# Designing a minibinder for a DUF4252 domain-containing protein from Bacteroidales

Target sequence: MKKATLMLVLTMAGSLAASAQDFASRFMMDFSKDTTIHCQTISPKMMEKLVNVHRKNNERAEARQLIAKLKSARIIQGADKPKYFLHAEKMLKHNRQRFIPLNQSTARGNNQIFVRRKEDFIIELIMLNKDSAAGTFTIVNLTGDMDDEFIRVLSGNK

Starting binder sequence: NGEEAQRRHDNLMVMQSILILLKRIAVVARMQAPSPGDPHAQRVLRGVRRLQREVTRAIREGDLSDETAERFVDEFYDVVYVLMQ

This is the structural model for those sequences.
Amino acid sequence: MKKATLMLVLTMAGSLAASAQDFASRFMMDFSKDTTIHCQTISPKMMEKLVNVHRKNNERAEARQLIAKLKSARIIQGADKPKYFLHAEKMLKHNRQRFIPLNQSTARGNNQIFVRRKEDFIIELIMLNKDSAAGTFTIVNLTGDMDDEFIRVLSGNK
Amino acid sequence: NGEEAQRRHDNLMVMQSILILLKRIAVVARMQAPSPGDPHAQRVLRGVRRLQREVTRAIREGDLSDETAERFVDEFYDVVYVLMQ
């Protein structure tokens, strides 16, 4: 009963449940009336479709296994305005217990990576990017069961 | 019919998902590069840009067949594979 109820809430109200639970959806709620910043979402259903495309050849199994660690993805994009980047940083600082920098080099600056862990897995990953030359602000918010291999690829440590 | 329309809609959503993930891969490739001209990062970025153009063109032209979507999924995993090298 309880597990089935949670799965129904997450799937049937997927956008709403994702809005209430992940970093990107909370960020967008604070800018809900701002029509110049946009969020694109890959739902768990669409992520499963991407992972489970059946092919007769088994090419790129390693790459498929890497993407299979993801459950959902959101990307927020807008112009590089201080209010967006500062608000995202404020959200992370107010939740330091939940969101830990991936490492020291990604804790500050124009490219930040924060993670939320459960046991030995990263269940939520947040990338903040400010590109002053392009004039863009980006948040990438991933959910899933990201392990050490995923992080090695993300960080370039192969 | 409704089944074909649903398949085309699903294929569109898969192709749009590829575009979203390609933006992220580009960020990762730039972050990994030890220098702006790093050959590996440039190889990844060339793959990303090529696939973005192809997918965007297919969406604009309404080419949402199963064959097209499956090809783009294969090409997407080729880009991921290069990133992993």

All structures and binding effects described here come from computation, not measurement.

## 1. Binder position 83

Should the binder, with phenylalanine in place of Leu83, bind worse than the starting design, our first incumbent? No, it is predicted to bind about the same. In helix 3, either residue rests against target Val153 and hydrogen-bonds through its backbone to target Lys158. The ring adds no new partner, and leucine stays.

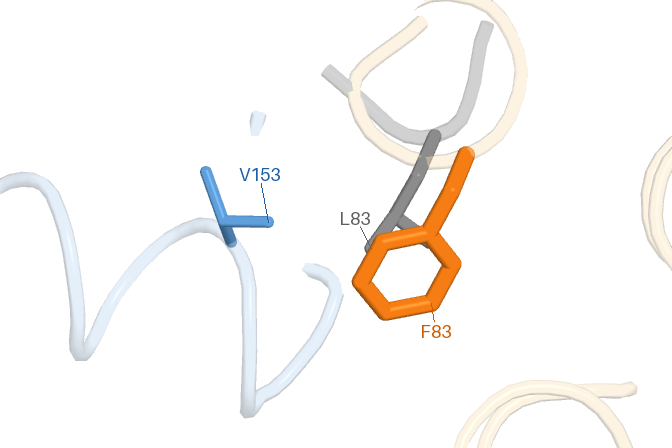
Phenylalanine in place of Leu83 near target Val153, with the old side chain gray, the new one orange and the target blue. Throughout, dashed lines are the polar contacts of just the one model drawn; only those that persist from model to model count as bonds in the text.

## 2. Binder positions 10 and 21

True or false: tyrosine in place of Asp10, with proline in place of Leu21, costs binding. True, the predicted loss is large. In the incumbent's helix 1, Asp10 forms a salt bridge with target Lys49, and Leu21 touches target Ile42. The variant cannot be placed reliably. Proline tends to break helices, making it a suspect, though neither replacement is tested alone.

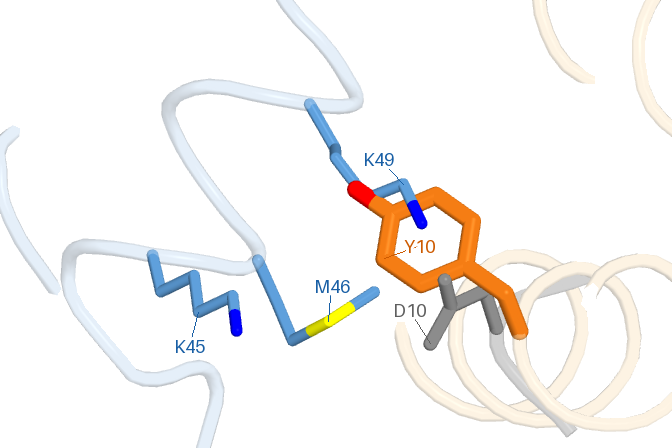
Tyrosine in place of Asp10, overlaid on the incumbent's pose near target Lys45, Met46 and Lys49.

## 3. Binder positions 10 and 31

How does binding shift with phenylalanine in place of Asp10 and leucine in place of Met31? Predicted binding drops. Phe10 trades the salt bridge for nonpolar contact with target Met46, Lys49 and Val53. Leu31 keeps target Asn111 and reaches Gly156, but loses the target's Ile113 and Met127, which the longer methionine touched. Either trade could be responsible.

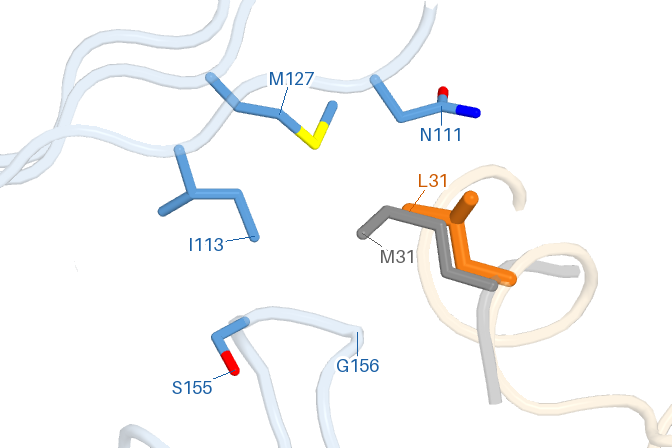
Leucine in place of Met31, with target Asn111, Ile113, Met127 and Gly156.

## 4. Binder positions 28 and 75

Should threonine in place of Val28, with glutamine in place of Glu75, weaken binding? No, this variant is predicted to bind better, and it becomes the incumbent.

Val28, in helix 1, touched target Met127 and Leu154. Threonine is similar in shape but carries a hydroxyl: it gives up Met127, stays against Leu154 and hydrogen-bonds to that residue's backbone. Binder Arg24 also gains a bond to that backbone. Position 75 has no steady target contact either way, so threonine is the likelier contributor, although the altered charge could matter too.

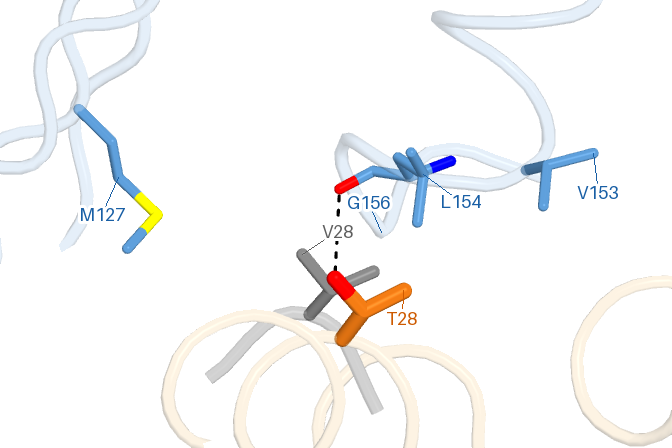
Threonine in place of Val28, with target Met127, Val153, Leu154 and Gly156.

## 5. Binder position 18

True or false: leucine in place of Ile18 costs binding. True, and the computed loss is large. Both isomers touch target Leu50 from helix 1, so the contacts do not explain the result. Isoleucine's branching near the backbone may simply fit better.

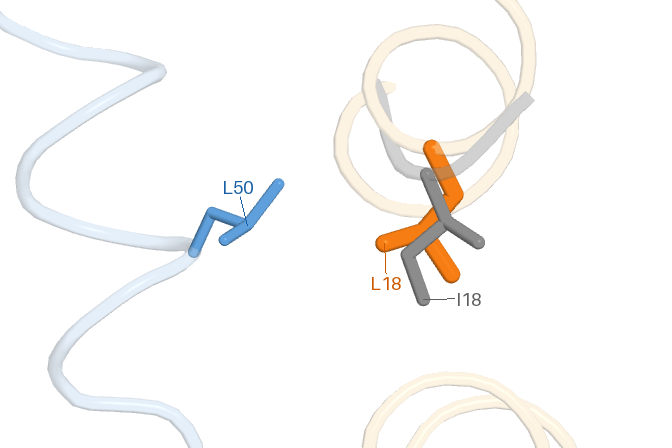
Leucine in place of Ile18, beside target Leu50.

## 6. Binder position 78

What happens to binding with tyrosine in place of Asp78? It is predicted to fall steeply. Asp78, in helix 3, forms a salt bridge with target Arg60. Tyrosine swaps that small, charged group for a bulky, neutral ring, which may be hard to accommodate, and no reliable bound arrangement emerges.

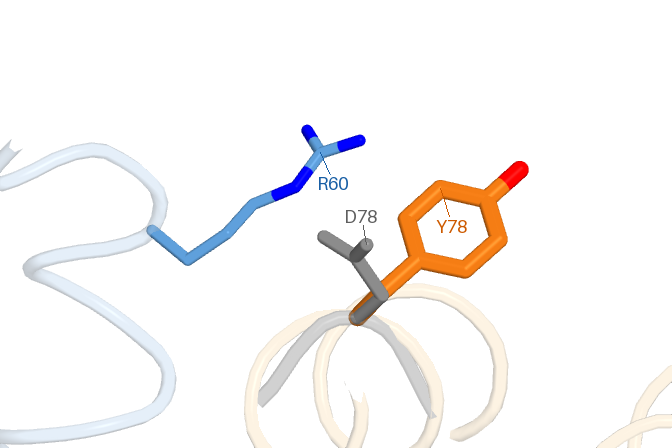
Tyrosine in place of Asp78, overlaid on the incumbent's pose near target Arg60.

## 7. Binder positions 13 and 21

Should lysine in place of Met13, with valine in place of Leu21, bind worse than the incumbent? Yes, far worse in the prediction, with no dependable binding geometry. Met13 lay against target Met46, and Leu21 against target Ile42. Lysine brings positive charge near the target's Lys49, while valine is shorter than leucine and less suited to helices. Either might do the damage.

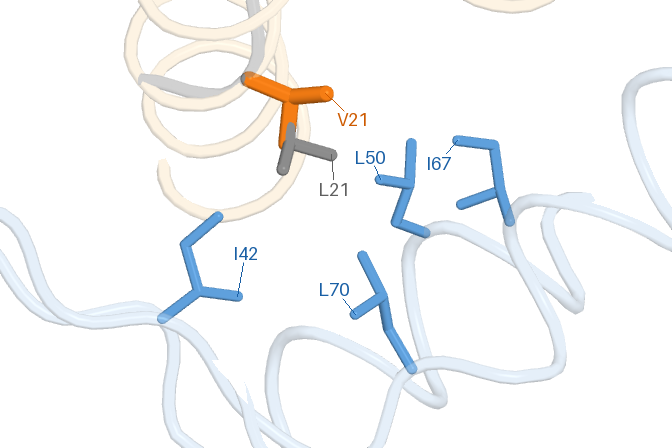
Valine in place of Leu21, overlaid on the incumbent's pose near target Ile42, Leu50, Ile67 and Leu70.

## 8. Binder position 17

True or false: alanine in place of Ser17 costs binding. False; predicted binding improves, and alanine is carried forward. Both residues touch target Ile42, and the improvement comes despite lost hydrogen bonds from binder Lys23 to target Gln77 and from binder Gln32 to the backbone of target Val153. Alanine favors helices, and a small side chain without a hydroxyl plausibly suits this greasy spot.

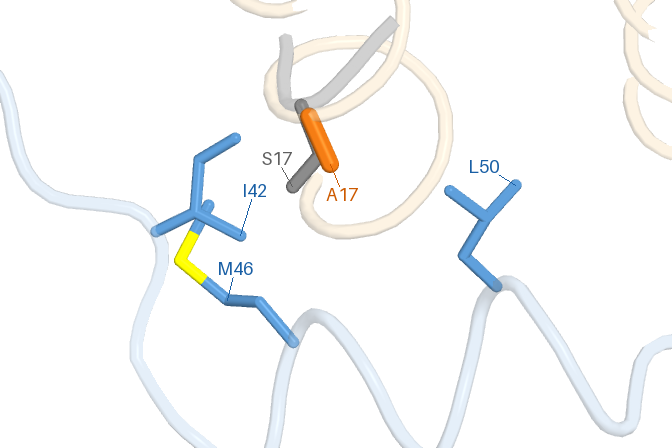
Alanine in place of Ser17, with target Ile42, Met46 and Leu50.

## 9. Binder positions 73 and 80

How does binding respond to tyrosine in place of Val73 and phenylalanine in place of Val80? The model has it falling sharply, and cannot settle on a complex. In helix 3, Val73 met target Leu50 and Val53, while Val80 met target Ala63 and Ile67. Aromatic rings may crowd these sites, though the pair does not reveal which one objects.

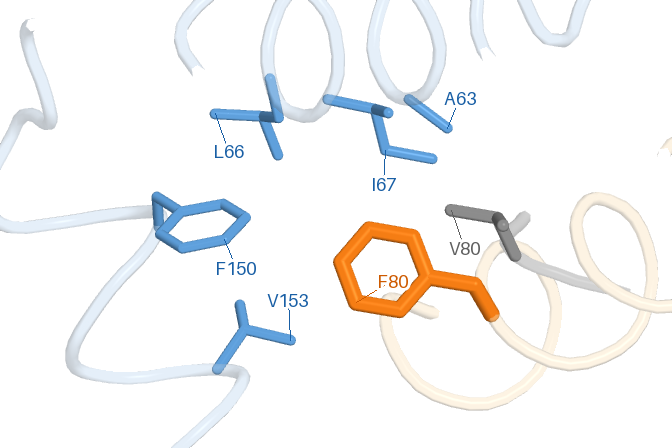
Phenylalanine in place of Val80, with target Ala63, Leu66, Ile67, Phe150 and Val153.

## 10. Binder position 9

Should serine in place of His9 weaken binding? No, the prediction is about level with the incumbent. Neither residue makes steady target contact from this spot early in helix 1, so there is apparently little to gain or lose. Histidine stays.

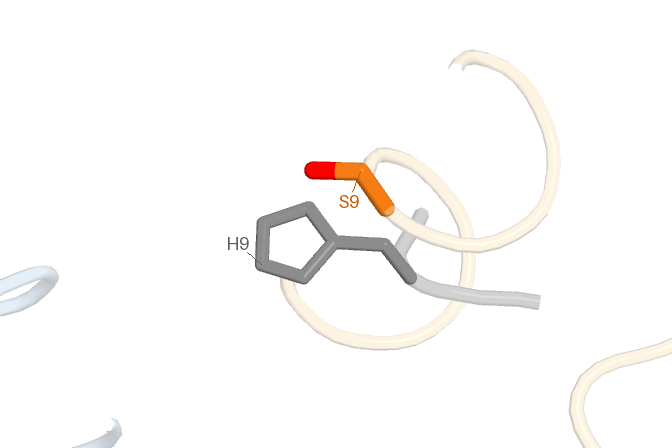
Serine in place of His9, with no target residue close enough to draw.

## 11. Binder position 25

True or false: glutamine in place of Ile25 costs binding. True, a large loss is predicted. Ile25, in helix 1, only grazes target Leu154. Glutamine reaches target Val153, Leu154 and Gly156, but the binder shifts, and its Val14 loses the target's Lys49 and Val53. The longer, polar side chain seems to gain local contact at the expense of the overall fit.

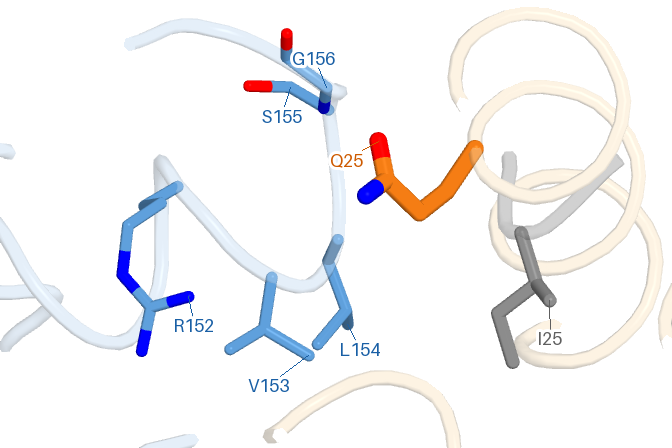
Glutamine in place of Ile25 near target Val153, Leu154 and Gly156, with the old binder overlaid on the new pose.

## 12. Binder positions 13 and 70

Does binding shift with glutamine in place of Met13 and leucine in place of Glu70? Predicted binding holds about steady, so neither is adopted. Met13 touched target Lys45, Met46 and Lys49; glutamine keeps Met46 and hydrogen-bonds to Lys49. In helix 3, Leu70 gives up glutamate's hydrogen bond to the backbone of target Lys56, but stays against target Arg55 and adds Val53 and His54. Gains and losses may cancel.

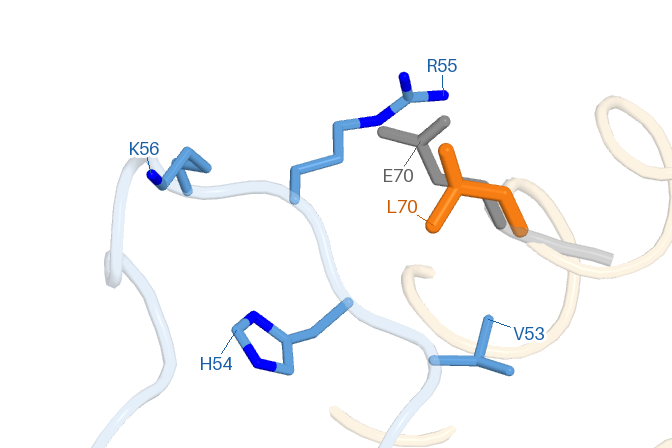
Leucine in place of Glu70, with target Val53, His54, Arg55 and Lys56.

## 13. Binder position 83

Should valine in place of Leu83 bind worse than the incumbent? No, it is expected to bind about the same. The shorter side chain only brushes target Val153, and binder Met84 loses that contact too. Together with the phenylalanine variant, this suggests that size matters little here. Leucine stays.

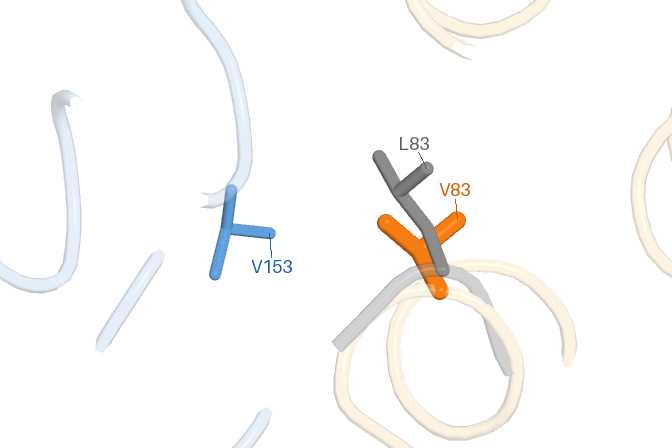
Valine in place of Leu83, near target Val153.

## 14. Binder positions 76 and 77

True or false: alanine in place of Phe76, with isoleucine in place of Tyr77, costs binding. True, the predicted loss is severe, and the variant has no trustworthy placement. Both helix 3 rings touched target Ile67, and Tyr77 also spanned target Arg55, Arg60, Ala63 and Arg64. Smaller side chains probably cannot cover that surface, though each ring's share is unknown.

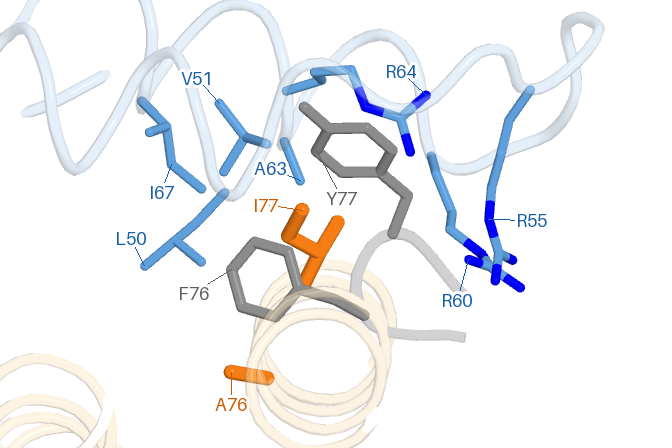
Alanine in place of Phe76 and isoleucine in place of Tyr77, with target Arg55, Arg60, Ala63, Arg64 and Ile67.

## 15. Binder position 80

How does binding move with isoleucine in place of Val80? It hardly moves in the prediction. Isoleucine meets the same target residues, Ala63 and Ile67, so the site appears to accept an extra carbon without rewarding it. Valine stays.

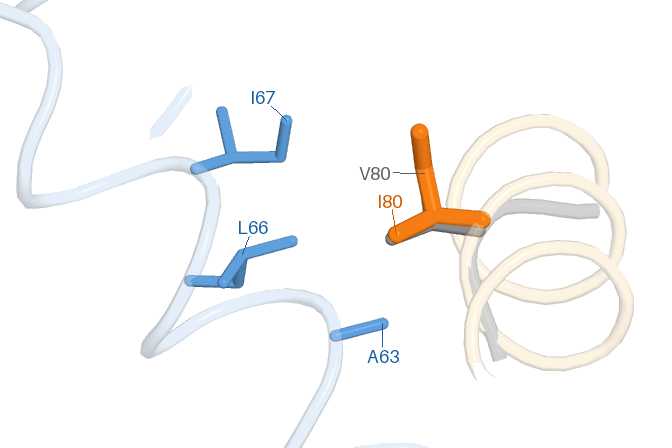
Isoleucine in place of Val80, with target Ala63, Leu66 and Ile67.

## 16. Binder position 17

Should leucine in place of Ala17 weaken binding? Yes, by a wide margin in the model. Leucine reaches beyond target Ile42 to Met47 and Ala73, but the binder shifts: its Asp10 loses the salt bridge to target Lys49, and its Met13 leaves target Met46. Alongside the serine result, this suggests a site that wants something small as well as nonpolar.

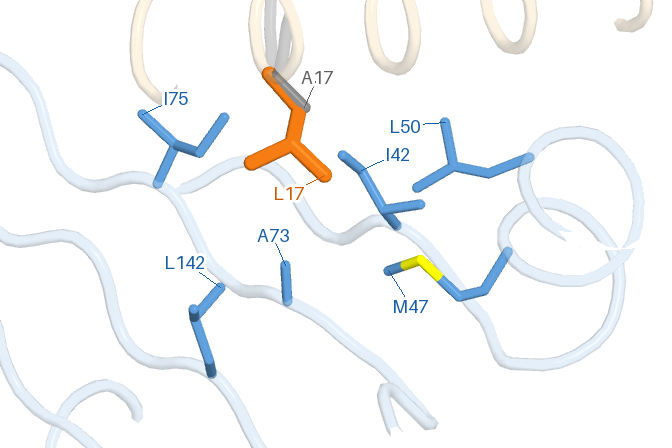
Leucine in place of Ala17 near target Ile42, Met47 and Ala73, with the old binder overlaid on the new pose.

## 17. Binder position 24

True or false: isoleucine in place of Arg24 costs binding. False; it is predicted to gain, and this variant becomes the incumbent. From helix 1, arginine touched target Val140, whereas isoleucine meets Ile75, Val140 and Leu142 on the target's strands. A compact hydrocarbon likely suits that hydrophobic patch better than a long, charged chain.

Nearby, binder Leu21 gains target Met47, and binder Met31 gains target Asn111 and Met127. Binder Thr28 loses its hydrogen bond to the backbone of target Leu154, so that bond appears dispensable.

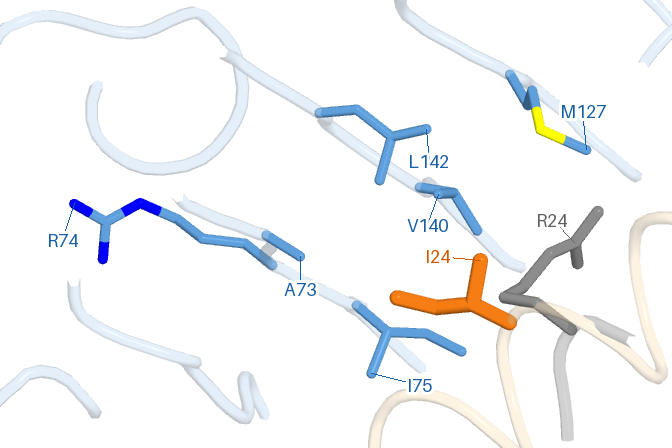
Isoleucine in place of Arg24, with target Ile75, Met127, Val140 and Leu142.

## 18. Binder position 78

What does glutamine in place of Asp78 do to binding? Very little is predicted to change, so aspartate stays. The salt bridge to target Arg60 becomes a hydrogen bond, and binder Tyr77 loses touch with that arginine. Since a neutral amide serves, the earlier tyrosine result probably reflects its bulk or a lost polar contact more than the missing charge.

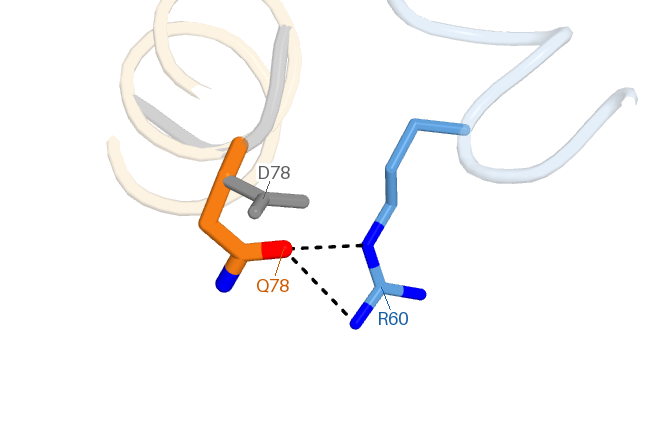
Glutamine in place of Asp78, beside target Arg60.

## What this target wants from a binder

The best design is variant 17, which carries Ala17, Ile24, Thr28 and Gln75 and is predicted to bind far better than the start, in a confidently modelled complex.

Final binder sequence: NGEEAQRRHDNLMVMQAILILLKIIAVTARMQAPSPGDPHAQRVLRGVRRLQREVTRAIREGDLSDETAERFVDQFYDVVYVLMQ

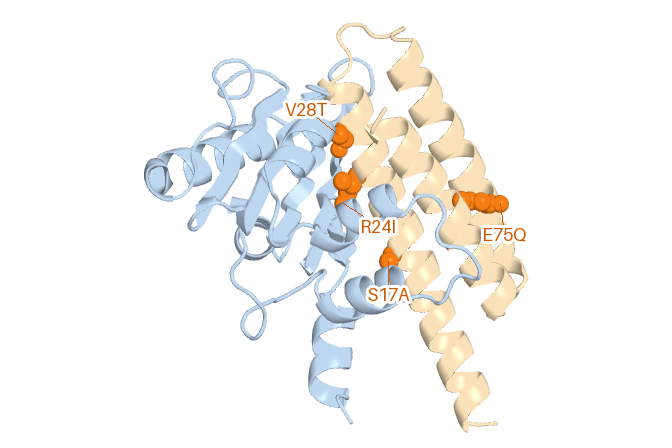
The final complex, with the target pale blue, the binder pale orange and the side chains that differ from the start as orange spheres.

On binder helix 1, the predictions favor closely fitted nonpolar side chains: alanine at 17 against target Ile42, isoleucine at 18 against target Leu50, and isoleucine at 24 on the target's Ile75, Val140 and Leu142. They also favor keeping Ile25, and Thr28 beside target Leu154, although threonine arrived together with Gln75. Asp10, Leu21 and Met31 are worth retaining, but were only changed in pairs.

On binder helix 3, they favor keeping the rings of Phe76 and Tyr77 over target Ile67, valine at 73, valine or isoleucine at 80, and aspartate or glutamine at 78 facing target Arg60. Binder positions 9 and 83 look tolerant.

The predictions argue against bulk at binder positions 17 and 78, leucine at 18 and glutamine at 25, and less directly against proline within helix 1 and paired aromatics at 73 and 80. Extra contacts appear to be a poor bargain when they move the rest of the binder out of place.